# Fitting a nanobody around a helical arginine

An arginine stands out from a helix of the target, a PIN domain-containing protein from Candidatus Lokiarchaeota archaeon. It offers a binder both a charged tip to pair with and a long stalk to lean against.

Target sequence: MKLLIDTCTWLKLEMLNEDKLFDPLKIYDWMAIEITHQVLKELEYYNCKSIKEEKTKINPIENKRIYKNALGLNFDEADASILSFGRKSKSYIIVSEDGALLEYARINNFTALQLIDLFRIYFQKGLIESRKLYHLVKYLRKKKNITKRKRKEILEYREKSQLF

Starting nanobody: QVQLVETGGGLVQAGGSLRLSCAASGNSISKYDMGWYRQAPGKQRELVAAILPTGVTIYADSVQGRFTISRDNAKNAVYLQMNSLTPEDTAVYFCNAFYIDDDDYDGPYVYWGQGTQVTVSS

Numbering runs sequentially along each chain, without an antibody scheme. That arginine is target R120, and it starts out in a salt bridge with binder D33, flanked by binder F98 and I100.

The structures and the effects of all mutations are computed predictions, not measurements. Each candidate is made from the best design so far, called the template.

## D33A and L52R

One would expect the D33A/L52R candidate to bind far more weakly than the template. Alanine in CDR1 cannot keep the salt bridge to target R120, while the CDR2 arginine replaces a leucine resting against target D117. No reliable pose emerges, and either mutation could be responsible.

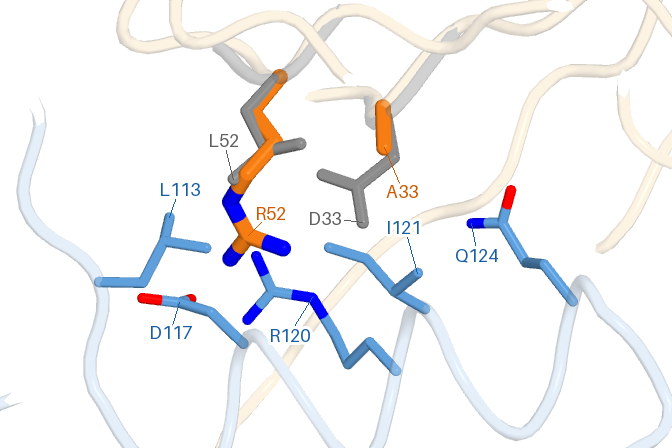
L52R and D33A laid onto the template's pose near target D117 and R120, with old side chains gray, new ones orange and target residues blue. These views use one predicted model apiece and draw its polar contacts as dashes; the description keeps to bonds found in a majority of the models.

## L52Y and F98L

Once L52Y and F98L are made, the predicted interaction is severely undermined. In the template, F98 of CDR3 lies against target R120, F123 and Q124. Leucine may fill that space poorly, or tyrosine may fit badly beside target D117, but the candidate's placement is too uncertain to tell.

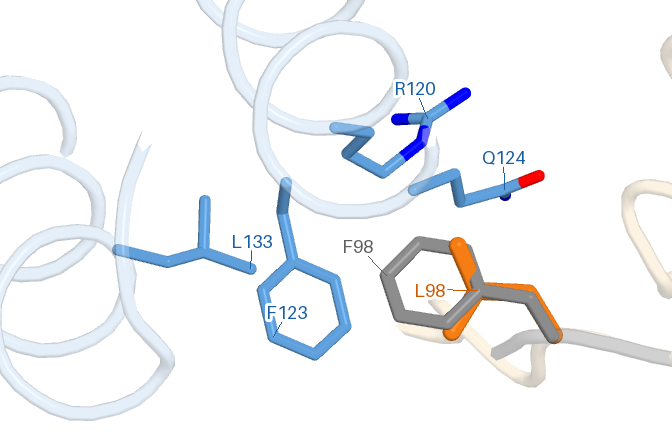
F98L laid onto the template's pose among target R120, F123, Q124 and L133.

## V56A and D103W

Binding is modelled for V56A with D103W, and the pair hurts it badly. Binder V56 in CDR2 covers target T111 and L113, while D103 in CDR3 has a backbone hydrogen bond with target R141. With the first trimmed and the second made bulky, the nanobody finds no convincing position.

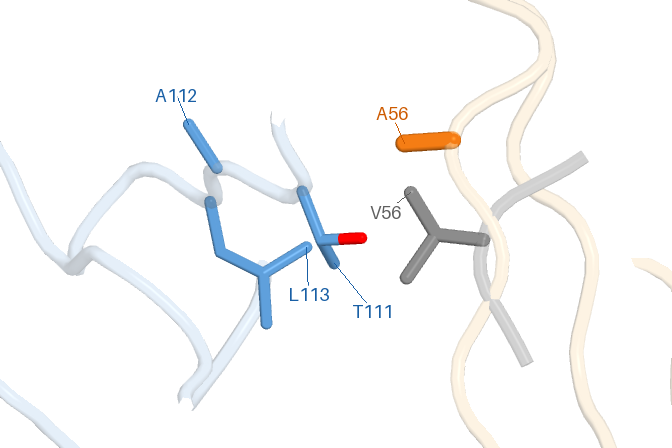
V56A beside target T111, A112 and L113.

## V56S

As for V56S alone, the nanobody ends up with far worse predicted binding. There is no dependable pose to inspect, but serine, like alanine, probably offers too little nonpolar surface to cover target T111 and L113.

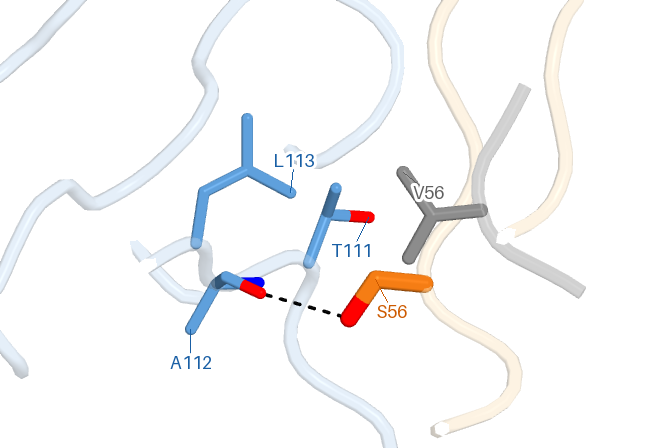
V56S beside target T111, A112 and L113.

## D102E

With D102E, the candidate likely ranks above the template as a binder. This CDR3 residue trades a backbone hydrogen bond with target R141 for packing against V137 and R141. The charge is unchanged, so the extra methylene plausibly helps by extending its reach. D102E joins the template.

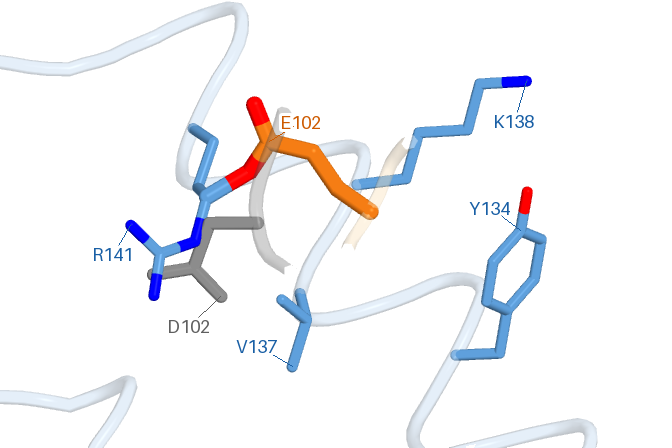
D102E near target V137 and R141, with the old binder laid onto the new pose.

## D33M and D104E

The D33M/D104E candidate is predicted to bind much less avidly than the template. Binder D104 in CDR3 only grazes target Y134, whereas D33 pairs with target R120. Losing that salt bridge is the likelier cause, although the mutations come together and yield no trustworthy pose.

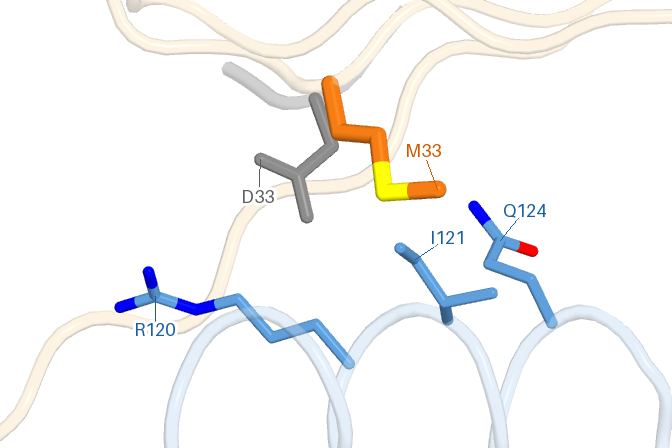
D33M beside target R120, I121 and Q124.

## A50S and I100S

One would expect A50S with I100S to weaken binding greatly. Binder A50 in CDR2 merely brushes target Q124, but I100 in CDR3 nestles among target R120, L133, Y134 and V137. Serine probably leaves that largely hydrophobic patch uncovered, though the complex is too uncertain to confirm it.

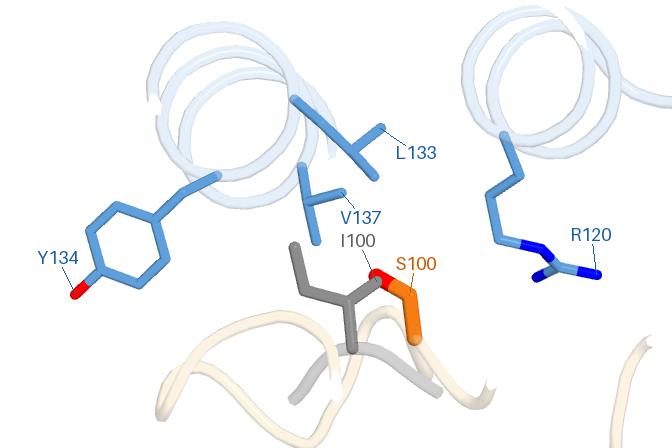
I100S among target R120, L133, Y134 and V137.

## D104M and Y105M

Once D104M and Y105M are made, the predicted interaction stays about as strong as the template's. Both original CDR3 residues only skim target Y134. Afterward, M104 lightly touches target Y134 and K138, M105 has no lasting contact, and binder I100 slips off Y134. These positions seem to contribute little here, and the template stays unchanged.

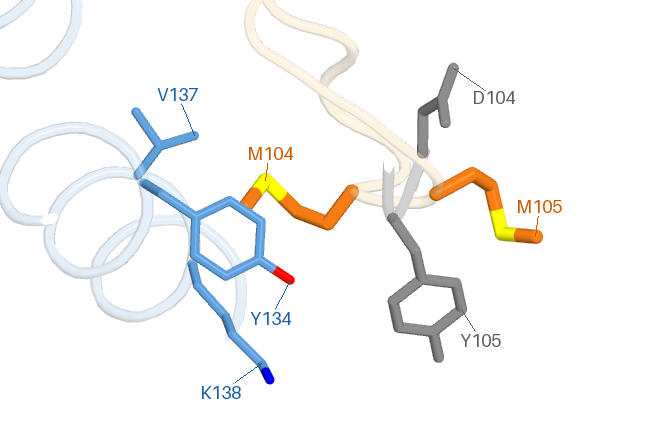
D104M and Y105M near target Y134 and K138, with the old binder laid onto the new pose.

## L52H and F98L

Modelled together, L52H and F98L hurt binding. Histidine gains a hydrogen bond to target D117 and contact with L113, but leaves I121. Leucine keeps target F123 and Q124 while losing R120 and L133, and binder I100 and E102 also shed contacts. The lost packing seems to outweigh the new bond.

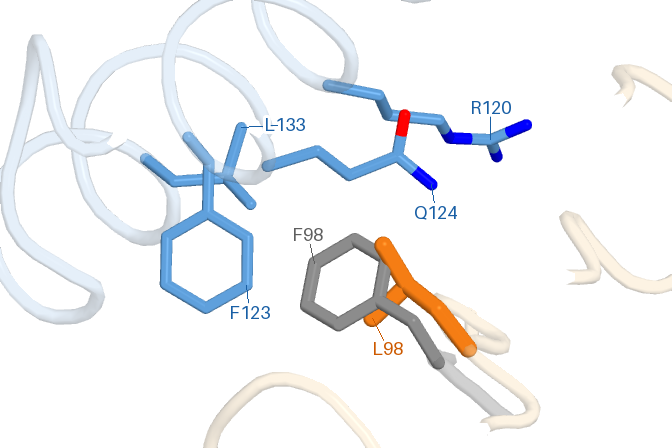
F98L among target R120, F123, Q124 and L133.

## P53L and E102K

As for P53L with E102K, predicted binding ends up worse. Binder position 53 in CDR2 hardly reaches target R120 either way. K102 makes a backbone hydrogen bond with target R141 but loses glutamate's packing on V137 and R141. A positive charge may be unwelcome beside that arginine.

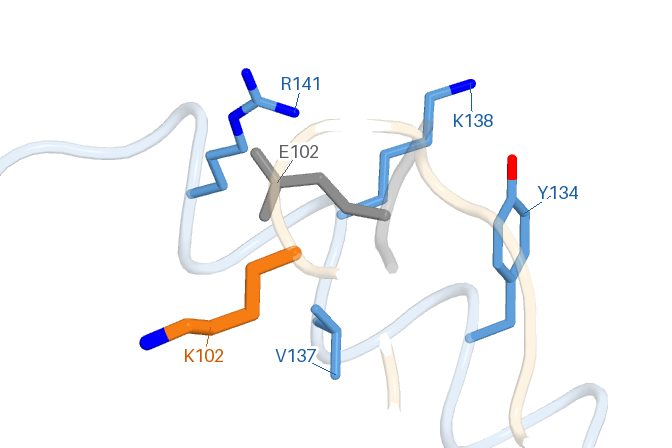
E102K near target V137, K138 and R141.

## L52F and T54A

With L52F and T54A, the candidate is predicted to rank far above the template. Phenylalanine leaves target D117 and spreads across R120, I121 and Q124. Also in CDR2, A54 brushes target T111, A112 and L113, where threonine had no stable contact.

Elsewhere, binder V56 gains target I93, and binder L47 and I58 gain target Q124, while F98 and I100 give up some packing. The benefit may come from this broader resettling, and both mutations are carried forward.

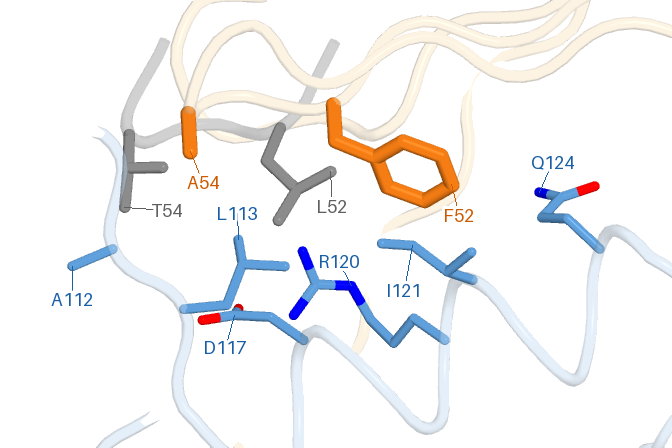
L52F and T54A near target A112, L113, R120, I121 and Q124.

## N96E and Y105Q

The N96E/Y105Q candidate is expected to bind far less avidly than the template. In CDR3, N96 only just meets target Q124, and Y105 target R141. Such light contacts do not explain the drop, and the candidate has no credible pose.

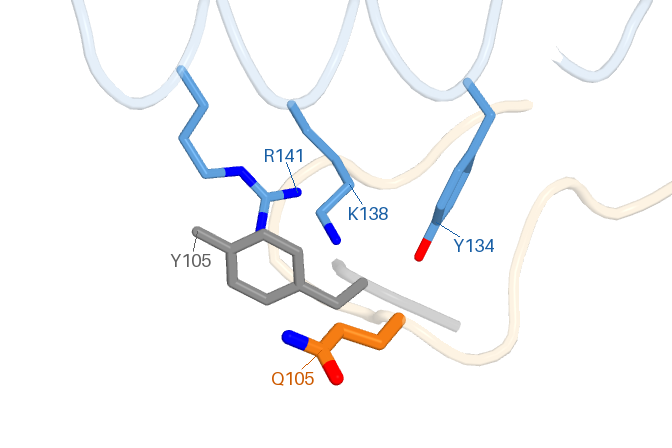
Y105Q laid onto the template's pose near target Y134, K138 and R141.

## I58R

One would expect I58R to leave binding far weaker. Binder I58 in CDR2 sits against target W30, I121, Q124 and K125. No well-defined complex is predicted, plausibly because arginine brings a positive charge into a greasy patch beside a lysine.

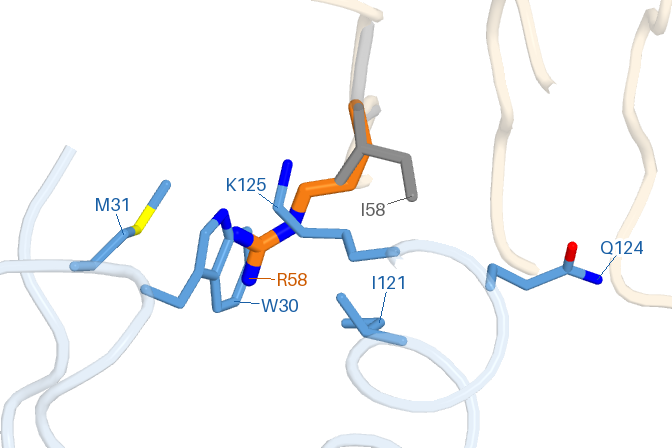
I58R laid onto the template's pose near target W30, I121, Q124 and K125.

## F52L and I100W

Once F52L and I100W are made, the predicted interaction is strengthened. The restored leucine keeps only target I121. Where I100 touched target R120 and V137, tryptophan covers L133, Y134 and V137 and forms a backbone hydrogen bond with R120. Binder D33 also gains a hydrogen bond to target Q124 as framework Y37 loses one. The broad indole may drive the gain, though it is never tested alone. Both mutations enter the template.

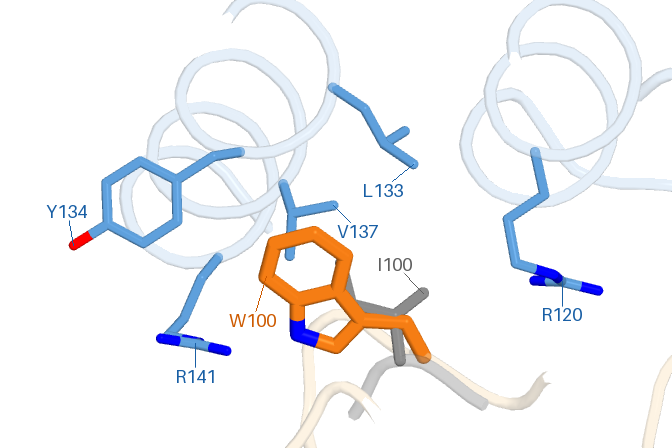
I100W among target R120, L133, Y134 and V137.

## I58P and F98Y

Binding is computed for I58P with F98Y, and the pair hurts it. Proline keeps isoleucine's contacts with target W30, I121 and K125, and binder Y59 gains a backbone hydrogen bond with K125. Y98, however, holds target R120 and F123 but loses Q124 and L133. Its hydroxyl may fit poorly, or proline may strain the CDR2 backbone. Neither is kept.

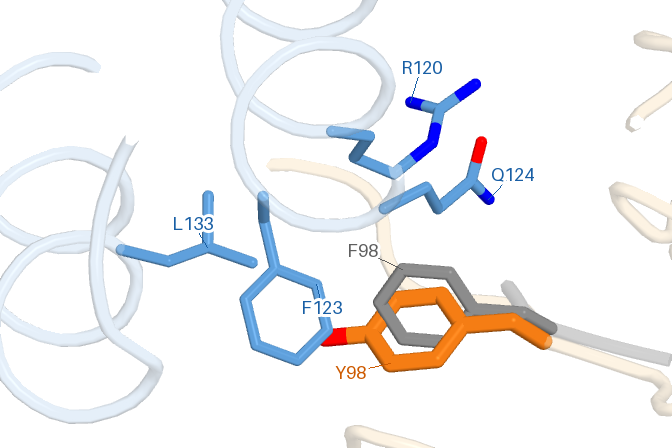
F98Y among target R120, F123, Q124 and L133.

## The resulting design

The best design is the F52L/I100W candidate, which differs from the start by T54A, I100W and D102E. It is predicted to bind far better than the starting nanobody, with a confidently modelled interface.

Final sequence: QVQLVETGGGLVQAGGSLRLSCAASGNSISKYDMGWYRQAPGKQRELVAAILPAGVTIYADSVQGRFTISRDNAKNAVYLQMNSLTPEDTAVYFCNAFYWDEDDYDGPYVYWGQGTQVTVSS

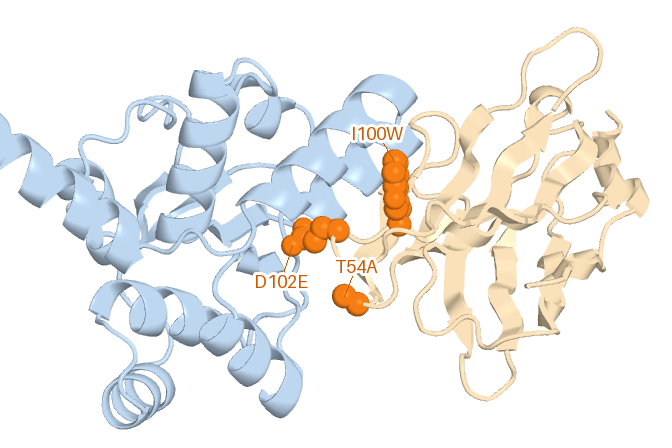
The whole final complex, with the target pale blue, the binder pale orange and the side chains of T54A, I100W and D102E as orange spheres.

## What this target wants

The predictions favor a salt bridge to target R120 surrounded by hydrophobic packing. On the binder, that means aspartate at 33 and phenylalanine at 98, although both are only ever changed alongside another position. Single mutations support valine at 56 against target I93 and L113, isoleucine at 58 against target W30 and I121, and glutamate at 102 beside target R141. Paired mutations suggest tryptophan at 100 and leucine or phenylalanine at 52, with alanine at 54.

The predictions argue against small or polar residues at binder positions 56 and 100, positive charge at 58 or 102, and removing the charge at 33. Binder positions 104 and 105 tolerate methionine where it is tried, but light contact alone does not make a position safe to change.